The starting design is a 64-residue minibinder that lays its second strand alongside a strand of its target, an SCP domain-containing protein from Alphaproteobacteria. All structures and binding outcomes here are computed predictions, not laboratory measurements.

Target: MLGGALLLAGCQSKTPADVPPYYRDLARVNAVIDQATAQQMISQYRENNGRGRVVADPALISLAQQQARVIAAADDIRASLYPQNQLKNRLDAIGESKSYGVENVSAGYRTLAEAFSGWRESPTHNKVMLDERVTRMGIATAYSPSSKYKVFWSLVLVSPRG

Starting design: MKRKRKLTIEIEPRNDEELEKAFEIFERVDELIRELGIEQRGPPRILRSNDGSGRITATFELFL

The two are predicted to dock like this:
């Protein structure tokens, strides 16, 4: 008697496109964070805490992408501390030397929801997300299949230009 | 029935030597958890921010 027991659960065939952006597994080749979802998530969190919203900025997304790739290639978030990889120097390199920026880097989270929860629970990372001076953001991941961490993260938050 | 718990280690290294030791501690704790047969949900999460403190954090998700 296996007829009903063999019914598909319906969810075992789910693809990345079928999963809400918050829960998509980013441990995949060419995984890309949904920037609109991340912008809304962080902006809503900031507003709930008396801060202004932030807007995803293509240049900051590129900076986050470069950082995530650097630490993934090293399999070590300490690579973010080399002088050329520090946020100040990266902002200088794109003509934003007068901008104020903060950055969270992490390893080990697989989804946007997981990373956000972990950053919120960490006082120093939460302080970065709730920084009063920032109005722009960029977020990115890099996947390293050989790493026990798999996914490396960079969240960059920057003041208005000028 | 196992319950999910978190072990969090937070260090504020003052120099490169302390930073290297902090990461050695994280690796040795990860190894110890495995040697004790304690199930983890995924790898440790390693976090750093550039808020001026130099603070780094490792969070281990354990089933006890």
């Amino acid at each position: 008697m296996l007829g009903g027991a063999l019914l598909l659960a319906g969810c075992q065939s789910k693809t990345p496109a079928d999963v809400p952006p918050y829960y998509r597994d980013l441990a995949r080749v060419n995984a890309v964070i949904d920037q609109a979802t991340a912008q809304q998530m962080i902006s809503q969190y900031r507003e709930n805490n008396g801060r202004g919203r932030v807007v995803a900025d293509p240049a900051l997304i590129s900076l986050a992408q470069q950082q995530a790739r650097v630490i993934a290639a090293a399999d070590d978030i300490r690579a973010s501390l080399y002088p050329q990889n520090q946020l100040k120097n990266r902002l200088d390199a794109i003509g934003e030397s007068k901008s104020y920026g903060v950055e969270n880097v992490s390893a080990g989270y697989r989804t946007l929801a997981e990373a956000f929860s972990g950053w919120r629970e960490s006082p120093t990372h939460n302080k970065v997300m709730l920084d009063e001076r920032v109005t722009r953001m960029g977020i990115a991941t890099a996947y390293s299949p050989s790493s026990k961490y798999k996914v490396f993260w960079s969240l960059v938050l920057v003041s208005p230009r000028g | 029935m196992k319950r999910k718990r978190k072990l969090t280690i937070e260090i504020e290294p003052r120099n490169d030597e302390e930073l290297e030791k902090a990461f050695e501690i994280f690796e040795r704790v990860d190894e110890l958890i495995r040697e004790l047969g304690i199930e983890q949900r995924g790898p440790p999460r390693i976090l750093r921010s550039n808020d001026g403190s130099g603070r780094i954090t490792a969070t281990f998700e354990l089933f006890l």

Binder I46, R48 and N50 pair through backbone hydrogen bonds with target A107, V105 and E103, while binder L47 rests against target Y109 and H125. From the binder's first helix, F23 meets target I77 and R78, and E27 and D30 form salt bridges with target K148. Each design below mutates the baseline, meaning the best binder predicted so far.

## Design 1: position 50

The N50→Q variant, modelled with the target, seems a weaker binder. Glutamine keeps the strand pairing, but its longer side chain hydrogen-bonds to the backbone of target S80 and L87 instead of E103, and leaves target V102. Asparagine's shorter reach may suit this strand end better.

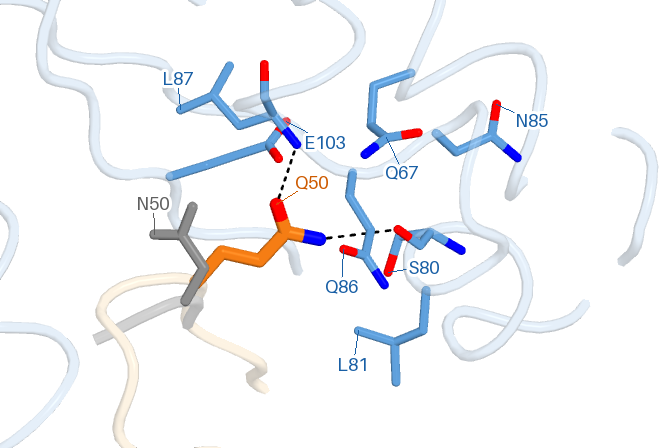
N50→Q, with the old side chain gray, the new one orange, and target residues including S80, L87 and E103 blue. Throughout, dashed lines are the polar contacts of just the one model drawn; some don't hold up in repeat predictions, and the text doesn't count them.

## Design 2: positions 6 and 46

With K6→M and I46→T, predicted binding is far looser than the baseline's. Binder K6, on the first strand, had formed a salt bridge with target E121, and I46 had nestled against target I77 and Y149. Losing either the charge or the nonpolar bulk could matter, but the variant cannot be placed reliably.

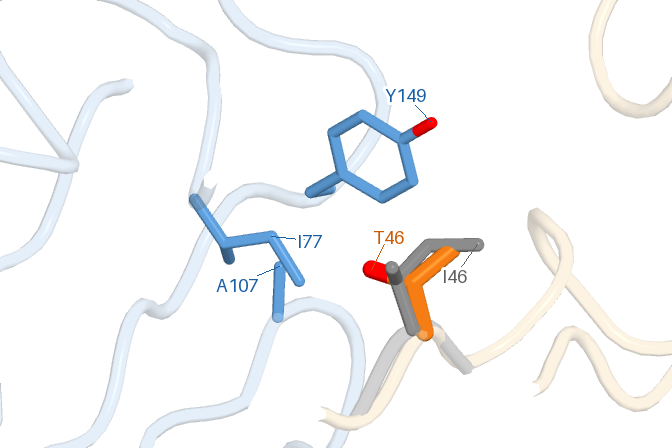
I46→T beside target I77, A107 and Y149.

## Design 3: loops and mid-strand

Our model suggests that R14→E, G42→A, L47→F and R48→K together greatly hinder recognition of the target. Loop positions 14 and 42 had no lasting contacts, so suspicion falls on the strand, where binder L47 and R48 both engaged the target. With no trustworthy pose, the cause stays open.

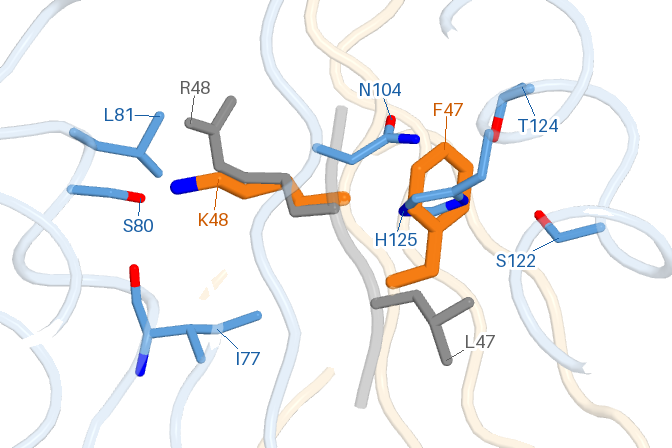
R48→K and L47→F, laid onto the baseline's pose, near target S80, L81 and H125.

## Design 4: positions 49 and 50

S49→V with N50→A, against the baseline, is predicted weaker. Position 49 trades target H125 for V128. Alanine at 50 keeps the strand pairing but loses target V102 and cannot make a side-chain hydrogen bond. Either mutation could be responsible.

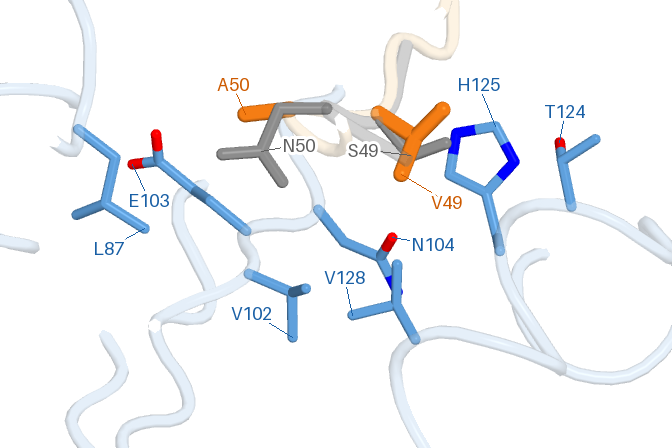
N50→A and S49→V near target V102, E103, H125 and V128.

## Design 5: the helix and position 47

The variant combining E20→R, F23→L, D30→N and L47→F appears, as modelled, a much weaker binder. It removes the ring facing target I77 and the charge facing K148, puts a positive charge near target R78, and enlarges the side chain beside target H125. Its placement is too uncertain to separate these effects.

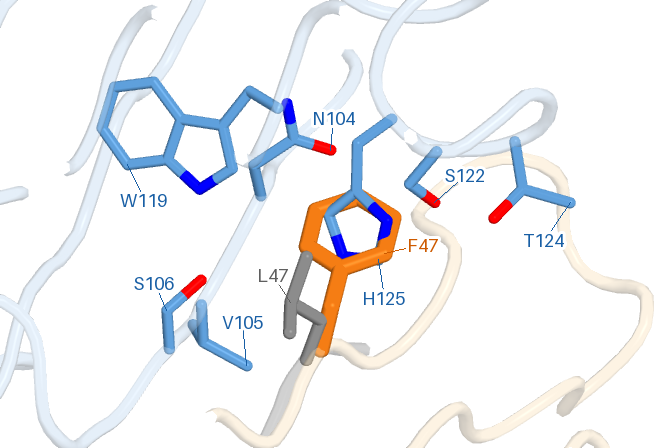
L47→F, superimposed on the baseline's pose, near target W119, S122 and H125.

## Design 6: position 48

R48→I gives a binder predicted to be tighter than the baseline. This mid-strand arginine had hydrogen-bonded to target S80 and touched L81 and V105. Isoleucine sits against target I77 and L81, keeping the backbone bonds to target V105 and H125. A compact hydrocarbon probably suits that nonpolar patch better than a long, charged chain. This becomes the baseline.

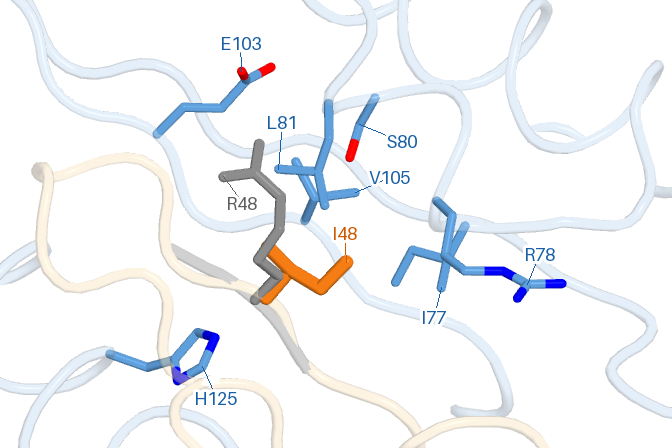
R48→I among target I77, S80, L81 and V105.

## Design 7: positions 49 and 55

Our model suggests that S49→A with R55→K enhances recognition. Strand position 49 still touches target T124 and H125, and loop position 55 still touches target T124, so the contacts do not explain the gain. Both mutations carry forward.

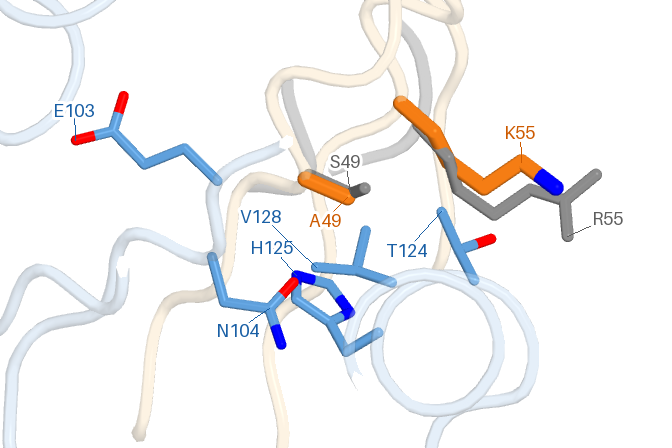
S49→A and R55→K near target T124, H125 and V128.

## Design 8: positions 41 to 48

Against the baseline, the combination of R41→W, R45→I, I46→L and I48→N is computed to be far weaker. Replacing the arginines removes their salt bridges to target E114. Binder L46 loses target Y149 and the backbone bond to A107, while polar N48 abandons target I77 and L81 for S80 and V105. Charge pairing, strand pairing and nonpolar packing all erode together.

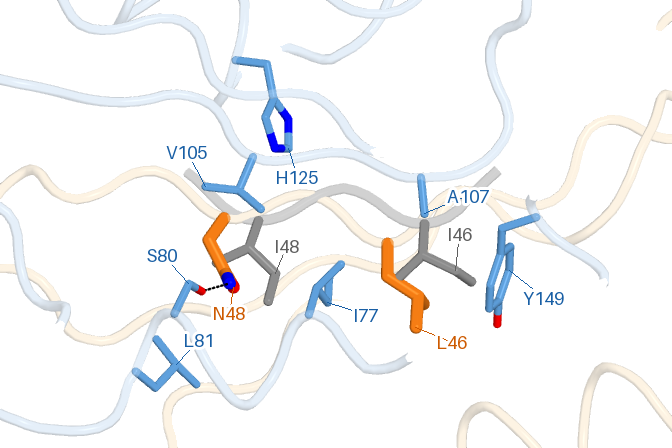
I48→N and I46→L near target I77, S80, A107 and Y149.

## Design 9: positions 46 and 49

Modelled in the complex, the variant with I46→L and A49→W seems a weaker binder. Leucine keeps isoleucine's partners this time, but tryptophan loses both packing and the backbone bond with target H125. Bulk at 49 is a plausible cause, though leucine's different shape may contribute.

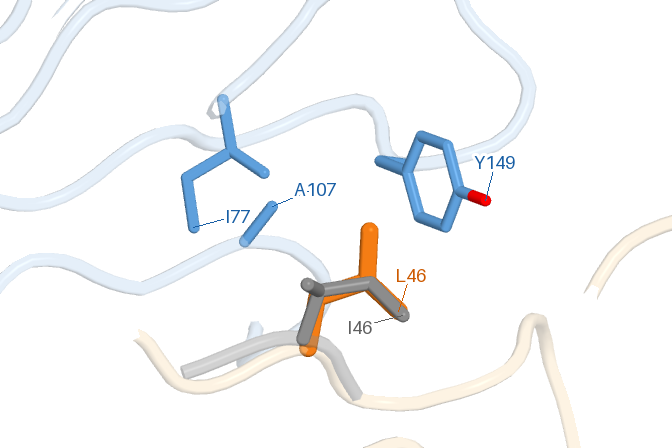
I46→L beside target I77, A107 and Y149.

## Design 10: positions 3, 4, 19 and 59

With R3→K, K4→L, L19→T and T59→V, binding is expected to be tighter than the baseline's. Only helix position 19 steadily touches the target, and threonine there keeps target R78 while releasing L81. Elsewhere, binder E10 gains a hydrogen bond to target T124, binder A49 leaves that residue, and binder R41 loses its salt bridge to target E114. No single mutation can take the credit, and all four join the baseline.

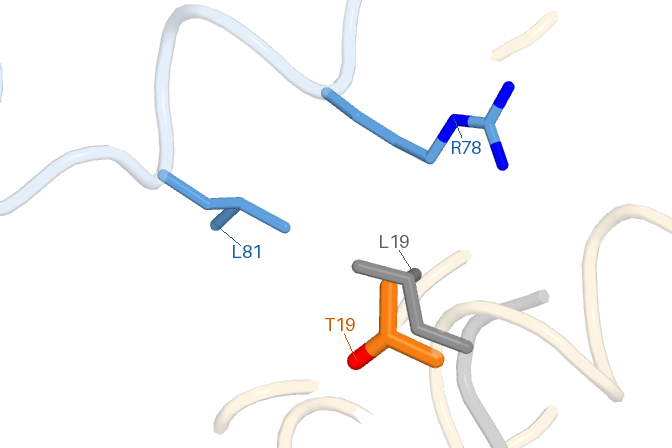
L19→T beside target R78 and L81.

## Design 11: position 44

Our model suggests that P44→I hinders recognition. Either residue, at the start of the second strand, only grazes target A107, G108 and Y149. Yet more distant contacts vanish, including binder D30's salt bridge to target K148. Proline's rigid ring may help set the strand's position.

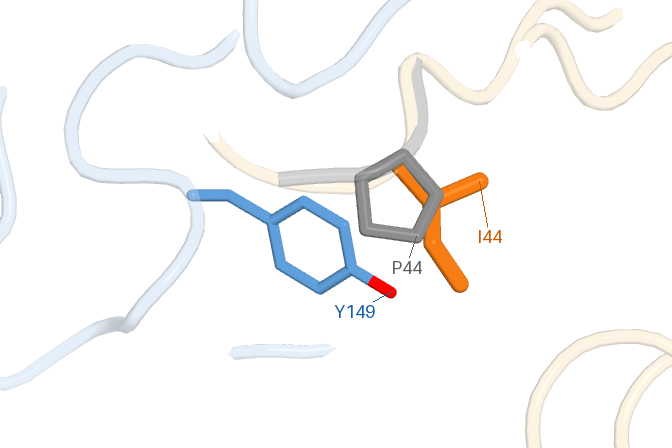
P44→I beside target Y149.

## Design 12: positions 45 and 46

R45→F with I46→T is predicted far weaker than the baseline. Phenylalanine still lies against target G108 and Y109 but cannot replace arginine's hydrogen bond to the G108 backbone. The smaller, polar threonine loses target Y149, as does binder P43. Both the missing bond and the thinner packing may count.

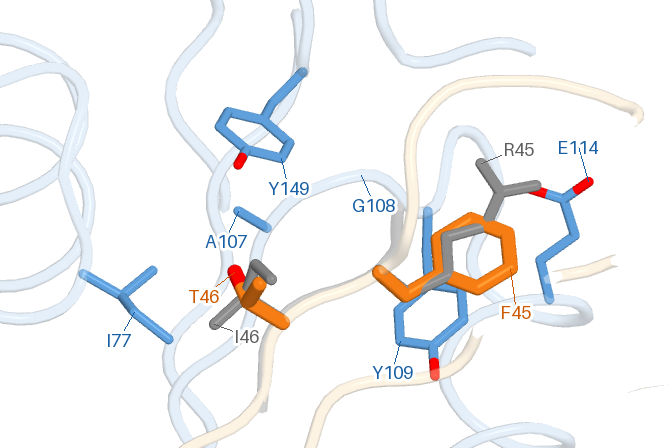
I46→T and R45→F near target I77, G108, Y109 and Y149.

## Design 13: positions 46 and 48

The modelled variant carrying I46→Y and I48→T looks a much weaker binder. Both positions keep their partners, and threonine adds a hydrogen bond to target S80, but binder A49 loses its hold on target H125. Hydroxyl groups may sit poorly on this nonpolar patch, or tyrosine's bulk may shift the strand.

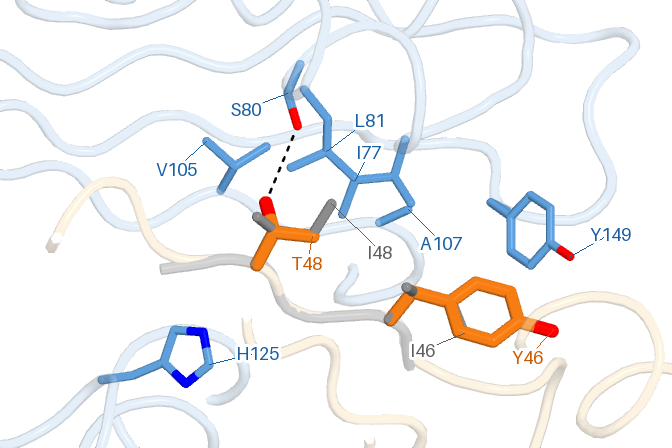
I48→T and I46→Y near target I77, S80, L81 and Y149.

## Design 14: position 48 again

I48→R leaves predicted binding looser than the baseline's. The restored arginine regains its hydrogen bond to target S80 but gives up I77, and binder E10 and N50 lose hydrogen bonds to target T124 and E103, respectively. This mirrors design 6, suggesting that nonpolar packing here is worth more than the polar bond.

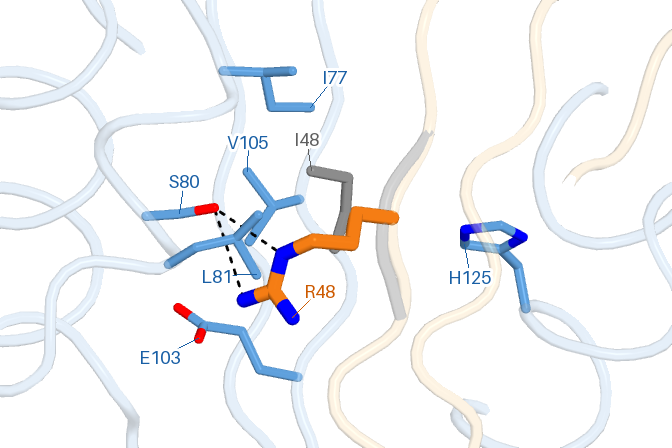
I48→R among target I77, S80 and L81.

## Design 15: strand ends and loop

Our model suggests that P44→E, R45→K, N50→R and K55→Q jointly impair recognition. The first three form new salt bridges with target K148, E114 and E103, respectively. However, binder Q55 leaves target T124, and binder T19 and P43 lose target R78 and K148. Salt bridges often earn little, because charged groups must shed water to pair, and these may not repay the losses.

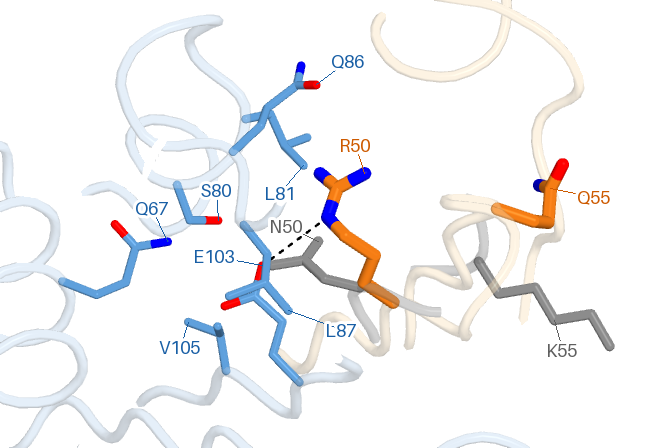
N50→R and K55→Q, with target residues including Q86 and E103.

## Design 16: the helix and position 48

Set against the baseline, the design with T19→V, F23→L, E27→Q and I48→M is computed to be weaker. Valine adds contact with target L81, but leucine loses target I77, and glutamine reduces the salt bridge with target K148 to a hydrogen bond. Methionine keeps isoleucine's contacts, so the helix mutations look likelier causes, though none is isolated.

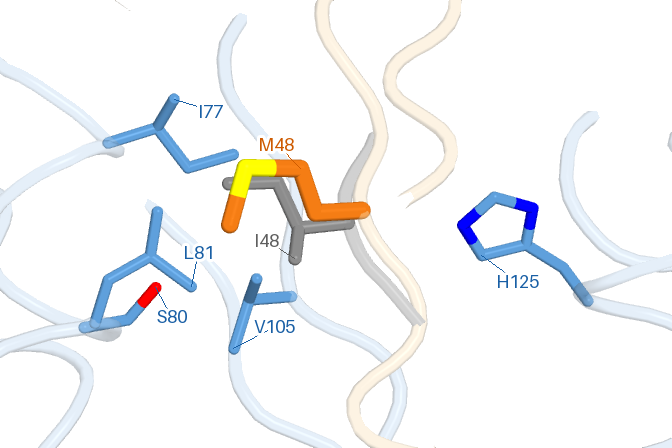
I48→M among target I77, L81 and V105.

## What this target wants

The best overall is design 10, predicted to bind far better than the start. It carries R3→K, K4→L, L19→T, R48→I, S49→A, R55→K and T59→V.

Final design: MKKLRKLTIEIEPRNDEETEKAFEIFERVDELIRELGIEQRGPPRILIANDGSGKITAVFELFL

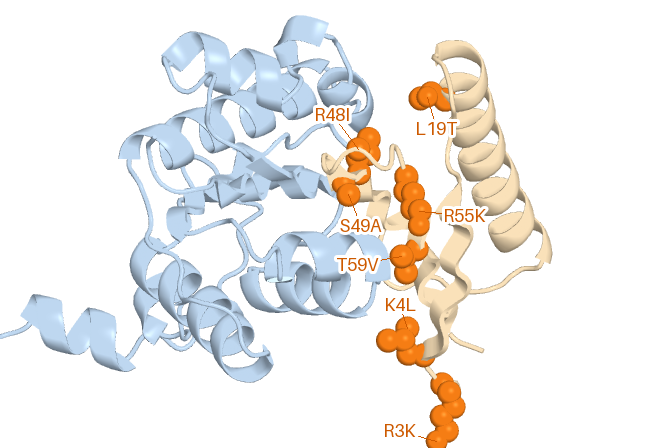
The final complex, with the target pale blue, the binder pale orange, and side chains that differ from the start as orange spheres.

The predictions favor a binder strand paired with target E103, V105 and A107, with isoleucines at binder positions 46 and 48 covering target I77, L81 and Y149. Single mutations support binder I48 over arginine, N50 over glutamine and P44 over isoleucine.

Combined mutations give softer support to the binder's small A49 and aliphatic L47 beside target H125, hydrogen-bonding R45 at target G108, aromatic F23 against target I77, and acidic E27 and D30 facing target K148. The predictions discourage polar or charged residues at binder positions 46 and 48, bulk at 49, and trading established packing for extra hydrogen bonds or salt bridges.